# Tuning a minibinder against a Ycf55-like protein

The starting design is a 90-residue minibinder that lays its first strand alongside a strand of its target, the response regulatory domain of a Ycf55-like protein from Synechocystis sp. All structures and outcomes here are model predictions, untested by experiment.

Target: TIVIVDEDPVFRLGLITVLGRETGVQVLGEGETLDDLRQQLETLAPSILLIDPQFPRRSQSAWPLLRQLSSAYPQVKICLLTASLEYDQLLAAKTQGIAAYFPKGTAIADLVTGLKQVH

Starting binder: SSSSFLYVMLGPSFIEIELGKSEDGRRILRIRGNITKEEKEKIKKFLREFKEKNRKNIIIILEPLSEFDEEAKREIVEYAREELGFEVRV

Structure prediction before any mutation:
């Protein structure tokens, strides 16, 4: 089971379409709050969380949230989907133990391939 | 946190990167993994995009596994040095 949190509805639809062909895959829409995301993780018990690090809000750093989720749900593999290839952001991802880093320019077919390899 | 590599997806496969600093404090991006003809274009693409997002002087270290394509390695190094302007160590 895969939980996807991303603000771009066209991108999410593309992922849902392609991933919907795979057994055991569930794609969730955008989460609006931290509590919504935590409830979804408890309810669905996914193996992979694919998240844009700008969730939940653009004005806040996602790294404290990701640290919290990694600690609370150690069985969940957290992957990032982001437009940034900045050194400091790559370093933060490394230090947080992110399973994989996907630039947003990644073709959907390649993203599906990468998520299967993480699984 | 771990000092292991970060997996970054480029095309249909991952590359492994490591981030650090040189003895004199300059930022290092170390790329480790299979350097094959197939990976050549993916690594070049990553470096181009990385250059576009990072204005600071960053040292690139290309660290191929023991079995690698010498021509692919040379082409990546040349591209990074000549086209992108990186300082490259091998």
């Amino acid at each position: 089971t895969i939980v996807i949190v991303d603000e771009d509805p066209v991108f999410r639809l593309g992922l849902i379409t392609v991933l919907g062909r795979e057994t055991g895959v569930q794609v969730l829409g955008e989460g609006e709050t931290l509590d919504d995301l935590r409830q979804q993780l408890e309810t669905l018990a996914p193996s992979i969380l694919l998240i844009d690090p700008q969730f939940p809000r653009r004005s806040q750093s996602a790294w404290p949230l990701l640290r919290q989720l990694s600690s609370a749900y150690p069985q969940v593999k957290i992957c990032l989907l982001t437009a940034s290839l900045e050194y400091d952001q790559l370093l933060a991802a490394k230090t947080q133990g992110i399973a994989a880093y996907f630039p947003k320019g990644t073709a959907i077919a390649d993203l599906v391939t990468g998520l299967k390899q993480v699984h | 946190s771990s000092s292991s590599f970060l997996y970054v997806m480029l095309g249909p496969s991952f590359i492994e990167i490591e981030l650090g600093k040189s003895e004199d404090g300059r930022r290092i991006l170390r790329i480790r993994g299979n350097i094959t003809k197939e990976e050549k274009e993916k690594i070049k693409k990553f470096l181009r995009e990385f250059k576009e997002k990072n204005r600071k002087n960053i040292i690139i270290i290309l660290e191929p596994l023991s079995e690698f394509d010498e021509e692919a390695k040379r082409e990546i190094v040349e591209y990074a040095r000549e086209e992108l302007g990186f300082e490259v160590r091998v």

The binder's Y7 and M9 form backbone hydrogen bonds with the target's Y101. Binder residues L6, I17 and L19 cover the target helix around L90, F14 lies against F102, and N54 meets the stretch from L85 to Y87. Throughout, residues numbered above 80 are the target's and the rest are the binder's. Each mutant is built on, and compared with, the running best.

## L6F/G11R

Problem: Determine whether predicted binding rises after L6F/G11R.

Solution: No, it falls. In the first strand, L6 rests against the target's L90, A93, K94 and Y101, while loop residue G11 only grazes D110. The mutant cannot be placed reliably. A bulkier ring may crowd the site, or the loop may need glycine's flexibility.

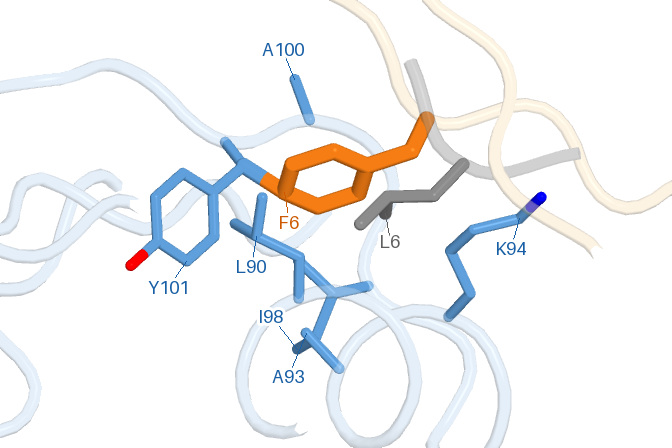
L6F near target L90, A93, K94 and Y101, with the old side chain gray, the new one orange and target residues blue. The close-ups each come from a single predicted structure, whose polar contacts are dashed; some don't hold up in repeat predictions, and the text doesn't count them.

## R27W/N54Q

Problem: R27W/N54Q: keep or toss, for predicted binding?

Solution: Toss; it worsens. R27, in the third strand, forms a salt bridge with D88, and loop residue N54 hydrogen-bonds to the backbone of L85 and Y87. No dependable complex emerges. Tryptophan lacks the charge and glutamine may overreach, so either could be responsible.

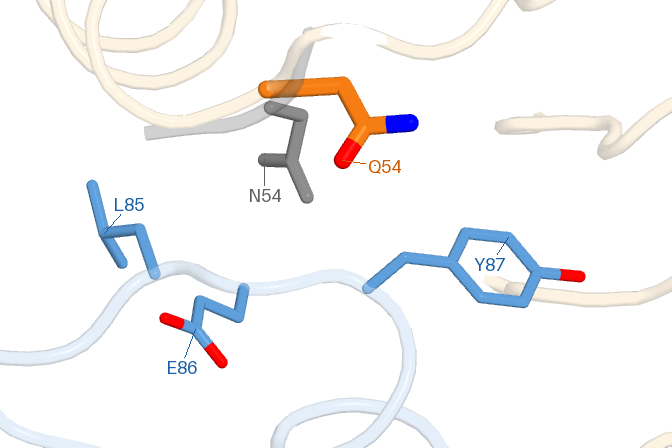
N54Q, laid onto the earlier design's pose, with target L85, E86 and Y87.

## R27K

Problem: For predicted binding, is R27K an upgrade or a downgrade?

Solution: An upgrade, and it becomes the running best. Like arginine, lysine leans on Y87 and pairs its positive charge with D88. These unchanged contacts do not explain the gain.

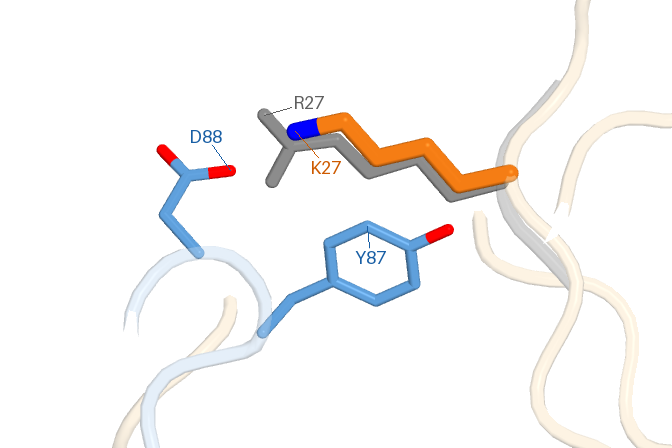
R27K beside target Y87 and D88.

## P12F/I58V

Problem: Is P12F/I58V worth pursuing for binding?

Solution: No, it is predicted to bind worse. Both positions lie in loops. F12 merely brushes D110 and T113, as proline did, while the shorter V58 loses isoleucine's hold on Y87. That loss may matter, as may giving up proline's rigidity.

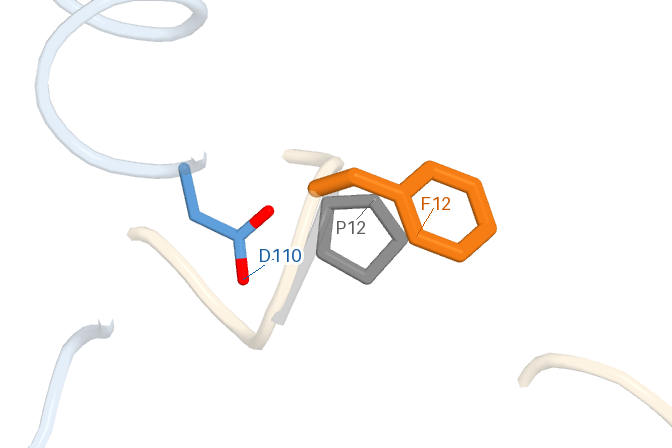
P12F near target D110.

## Y7P/L19P

Problem: If we make Y7P/L19P, do we lose predicted affinity?

Solution: No, we gain it, and both changes carry forward. Proline often disrupts strands because it has no backbone NH, yet P7 keeps the hydrogen bond with Y101, presumably through its carbonyl, and adds contact with A99. In the second strand, P19 retains Y87, L90 and L91 and reaches K94, which L6 releases. The rings may stiffen a shape that already fits.

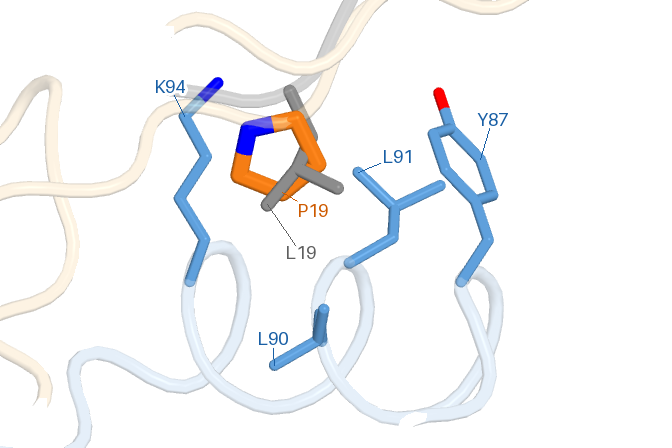
L19P with target Y87, L90, L91 and K94.

## E18K/K53Q

Problem: In the computational model, does E18K/K53Q tighten or loosen the complex?

Solution: It tightens the complex, giving a new running best. Position 18, in the second strand, touches K94 with either charge. In the first helix, K53 lay against L85 and E86; Q53 lies against S84 and L85 and hydrogen-bonds to the backbone of A83 and L85. An amide suits exposed loop backbone, a plausible though unisolated source of the gain.

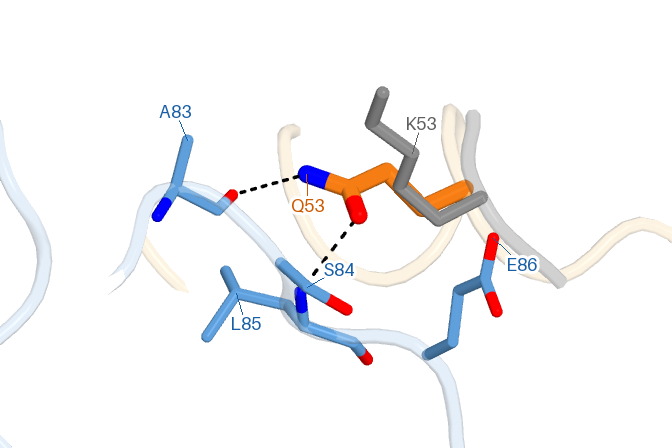
K53Q with target A83, S84, L85 and E86.

## F14D

Problem: Determine whether predicted binding rises after F14D.

Solution: No, it falls. From the second strand, F14 covers A100, F102, G114 and Q117, whereas aspartate only skims Q117. L6 and M9 pick up A100 but shed other contacts. A short, charged side chain seems a poor cover for this largely nonpolar patch.

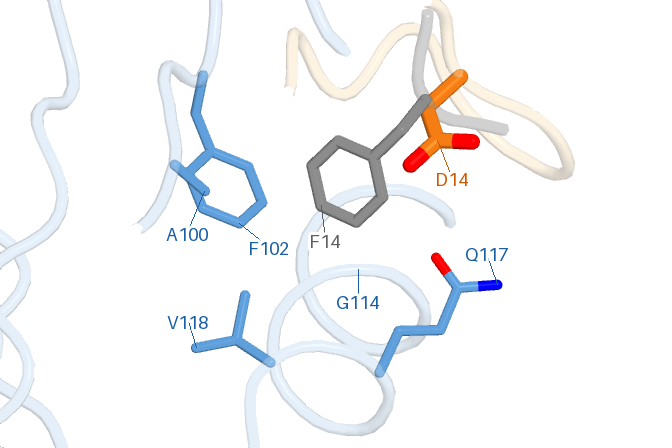
F14D with target A100, F102, G114, Q117 and V118.

## P7D/N54K

Problem: P7D/N54K: keep or toss, for predicted binding?

Solution: Toss; it worsens greatly, and the model finds no trustworthy placement. Aspartate puts a charge where P7 met nonpolar A99, and lysine removes the amide that held the backbone of L85 and Y87. Either could unseat the binder.

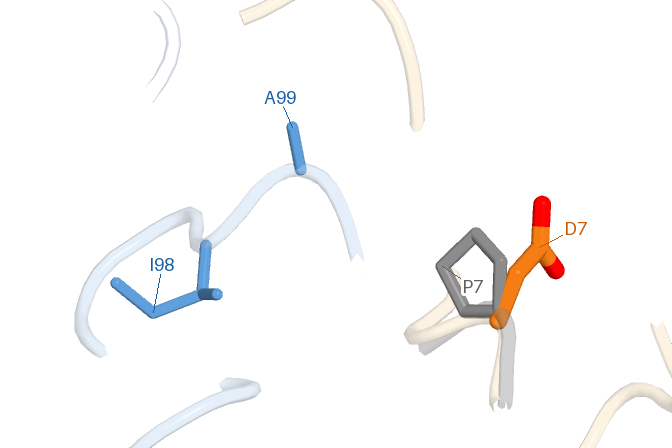
P7D near target I98 and A99.

## E49R

Problem: For predicted binding, is E49R an upgrade or a downgrade?

Solution: Neither; a sideways move that is not retained. This first-helix glutamate barely reaches L85. Arginine extends to P103 and K104 as well, but apparently too lightly to help.

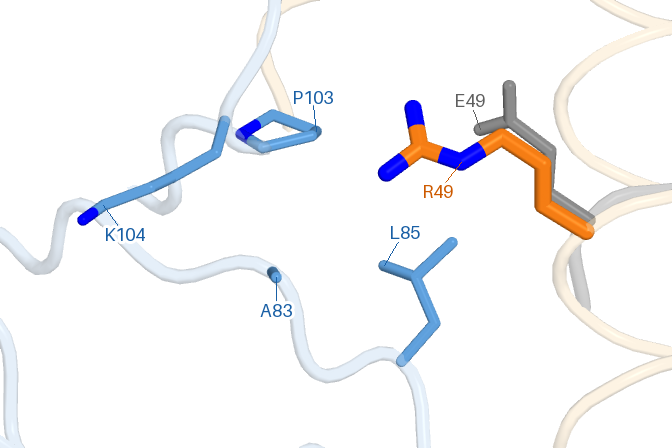
E49R near target A83, L85, P103 and K104.

## P7A/V8Y/I17A/K18E

Problem: Is P7A/V8Y/I17A/K18E worth pursuing for binding?

Solution: No, it is predicted to bind far worse. The binder shifts, and L6 takes over the backbone bond to Y101 from position 7. Y8 keeps valine's contact with P103 but loses Y101, and the small A17 no longer holds L90. E18 gains a salt bridge with K94, which seemingly cannot offset the disturbed strand pairing and packing.

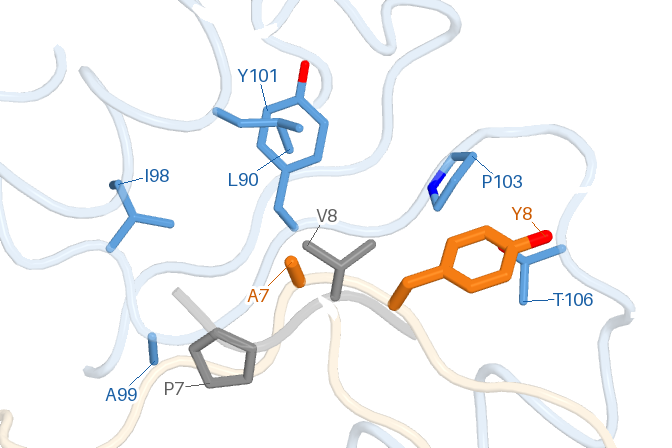
V8Y and P7A with target L90, I98, A99, Y101, P103 and T106.

## P19F/N54K

Problem: If we make P19F/N54K, do we lose predicted affinity?

Solution: Yes, it falls steeply. F19 touches the same helix residues as proline, though neighboring I17 and K18 lose their contacts. K54 gives up asparagine's backbone bonds and finds no stable partner. That loss is a likely cause, but the larger ring may contribute.

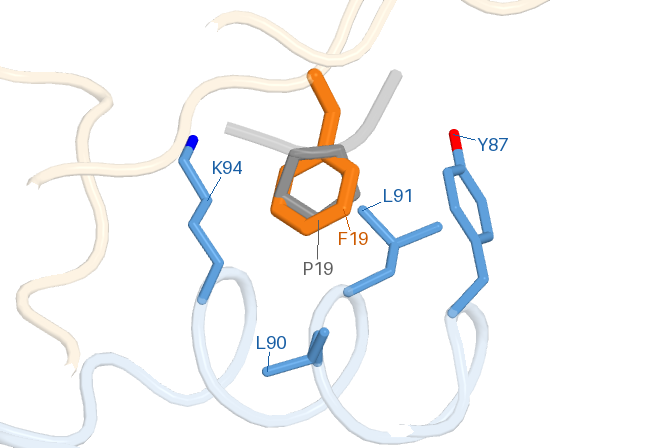
P19F with target Y87, L90, L91 and K94.

## F14G/I17A/K27F/Q53R

Problem: In the computational model, does F14G/I17A/K27F/Q53R tighten or loosen the complex?

Solution: It loosens the complex greatly, leaving its geometry uncertain. The changes strip away side chains covering F102 and L90, the charge facing D88, and the amide bonded to A83 and L85. Blame cannot be divided among them.

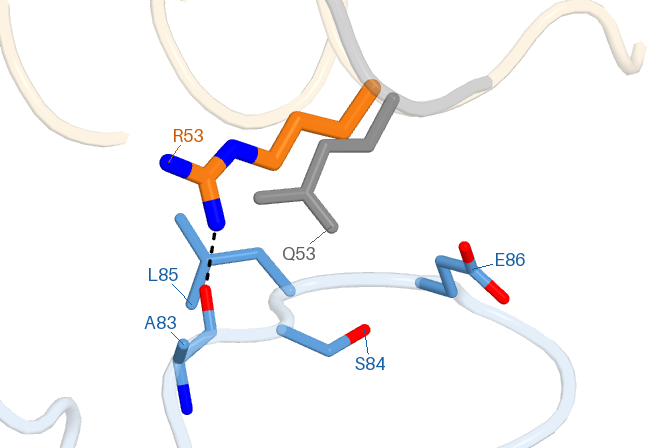
Q53R with target A83, S84, L85 and E86.

## K21R

Problem: Determine whether predicted binding rises after K21R.

Solution: No, it stays about flat, and K21 remains. Both side chains only graze Y87 from the second strand, so this swap of positive residues probably has little to act on.

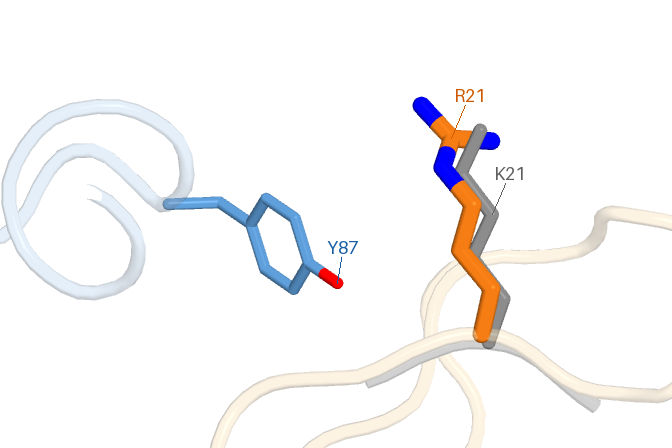
K21R near target Y87.

## L6E/N54P

Problem: L6E/N54P: keep or toss, for predicted binding?

Solution: Toss; it worsens sharply, with no reliable bound arrangement. Glutamate brings charge to leucine's nonpolar seat among A93, I98 and Y101. Proline cannot donate hydrogen bonds to the backbone that N54 held. Both are plausible liabilities.

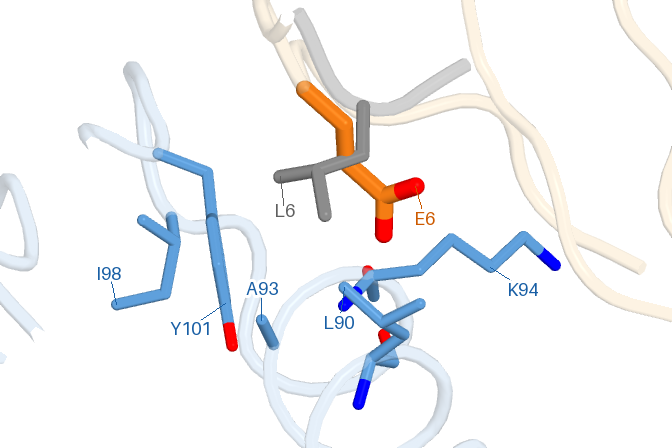
L6E, laid onto the earlier design's pose, with target L90, A93, K94, I98 and Y101.

## M9N/E49R/F50L/N57P

Problem: For predicted binding, is M9N/E49R/F50L/N57P an upgrade or a downgrade?

Solution: An upgrade, and the whole set carries forward. N9 keeps the backbone bond to Y101 and contact with F102 but releases D110 and G114. R49 now hydrogen-bonds to the backbone of K104. In the same helix, L50 only brushes L85 and L90, where phenylalanine packed firmly, and loop position 57 stays off the target.

Elsewhere, L6 gains K94, P7 gains A100 and P12 settles against D110, while F14 loses A100, K18 loses K94 and the K27 salt bridge disappears. Since E49R alone made little difference, the gain probably depends on its companions.

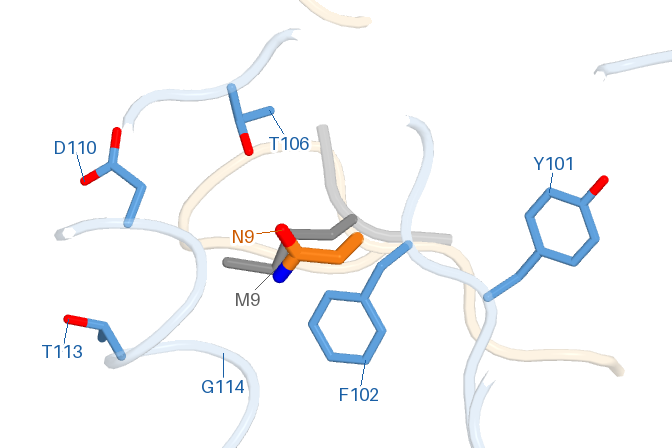
M9N with target Y101, F102, T106, D110, T113 and G114.

## L62V

Problem: Is L62V worth pursuing for binding?

Solution: No, it is predicted to bind worse. Neither residue holds the target from this fourth-strand position. R49 gains L85, but L6, P7 and P12 lose their newly acquired contacts. The smaller side chain may alter the binder's own packing and so affect the interface indirectly.

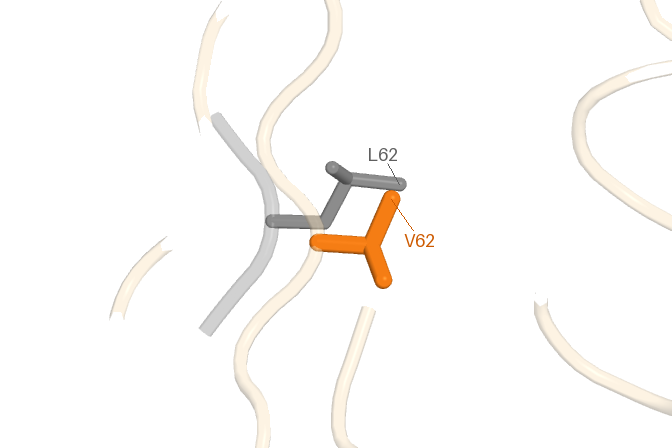
L62V, with no target residue close enough to be drawn.

## S2N/S4D

Problem: If we make S2N/S4D, do we lose predicted affinity?

Solution: No, it is roughly kept, and the running best stands. In the N-terminal tail, N2 loses serine's backbone hydrogen bond to K94, and D4 skims K94 as S4 did, without a salt bridge. The tail seems to contribute little.

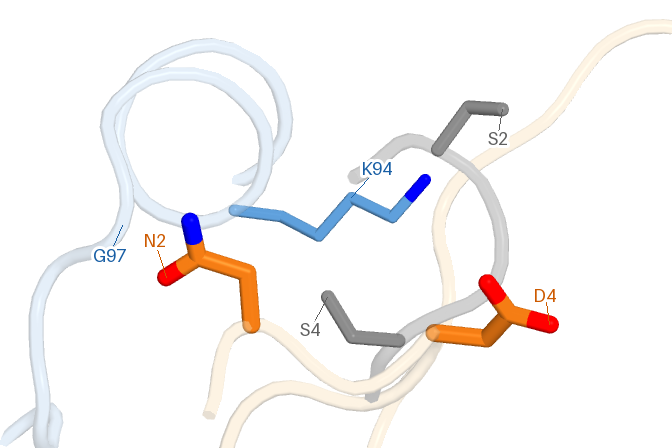
S4D and S2N near target K94 and G97.

## L6I/N54H

Problem: In the computational model, does L6I/N54H tighten or loosen the complex?

Solution: It loosens the complex markedly. Isoleucine, branched nearer the backbone, keeps A93 and K94 but loses I98 and Y101. H54 still touches E86 and Y87 but lacks asparagine's hydrogen bonds. K27 regains its salt bridge and R49 bonds to A83, yet precise shape at 6, 54 or both appears to matter more.

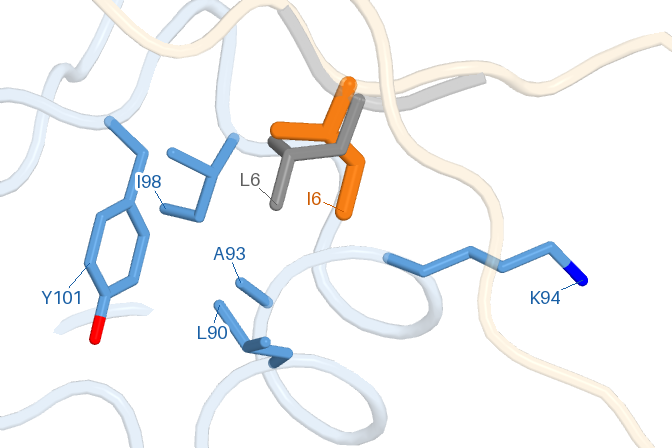
L6I with target L90, A93, K94, I98 and Y101.

## N9H/I17Y/K21N/R49L

Problem: Determine whether predicted binding rises after N9H/I17Y/K21N/R49L.

Solution: No, it falls a long way, and the binder cannot be positioned with confidence. Larger rings replace N9 beside F102 and I17 against L90, possibly crowding them. Leucine cannot make arginine's side-chain hydrogen bonds near K104, while K21 had little contact to lose. The cause is unresolved.

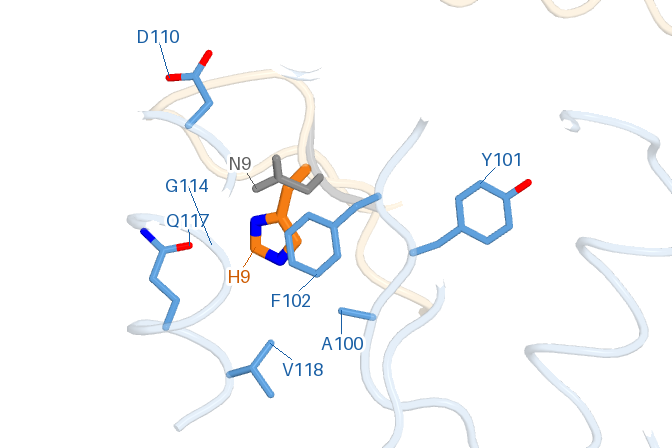
N9H with target A100, Y101, F102, D110, G114, Q117 and V118.

## What this target wants

The best design carries Y7P/M9N/E18K/L19P/R27K/E49R/F50L/K53Q/N57P. It has a confidently modelled interface and is predicted to bind far better than the start.

Final binder: SSSSFLPVNLGPSFIEIKPGKSEDGRKILRIRGNITKEEKEKIKKFLRRLKEQNRKPIIIILEPLSEFDEEAKREIVEYAREELGFEVRV

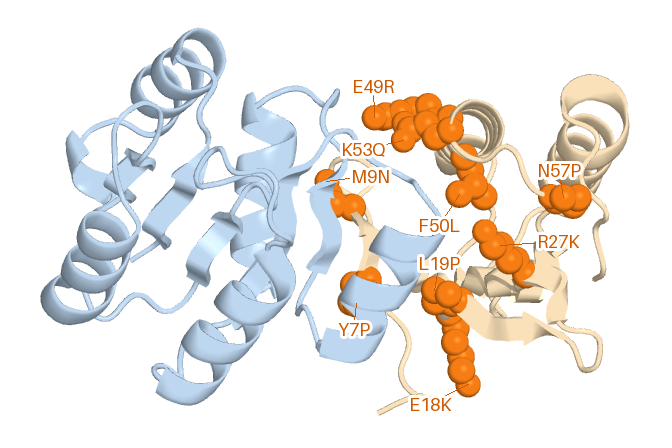
The final complex, with the target pale blue, the binder pale orange and side chains that differ from the start as orange spheres.

The predictions favor backbone pairing from binder positions 7 and 9 to the target's Y101, surrounded by nonpolar side chains: leucine at 6 against A93 and I98, phenylalanine at 14 against F102, and isoleucine at 17 against L90. Prolines fit at 7 and 19, and lysine at 27 and isoleucine at 58 border Y87.

Along the target's A83 to Y87 stretch, they favor amides that bond to backbone, namely glutamine at 53 and asparagine at 54. Every mutant replacing N54 or L6 fares worse, although each carries another change too.

They disfavor aspartate at 14, valine at 62 even though it lies off the interface, and combinations that disturb the strand pairing. A new salt bridge does not appear to make up for lost packing or backbone hydrogen bonds.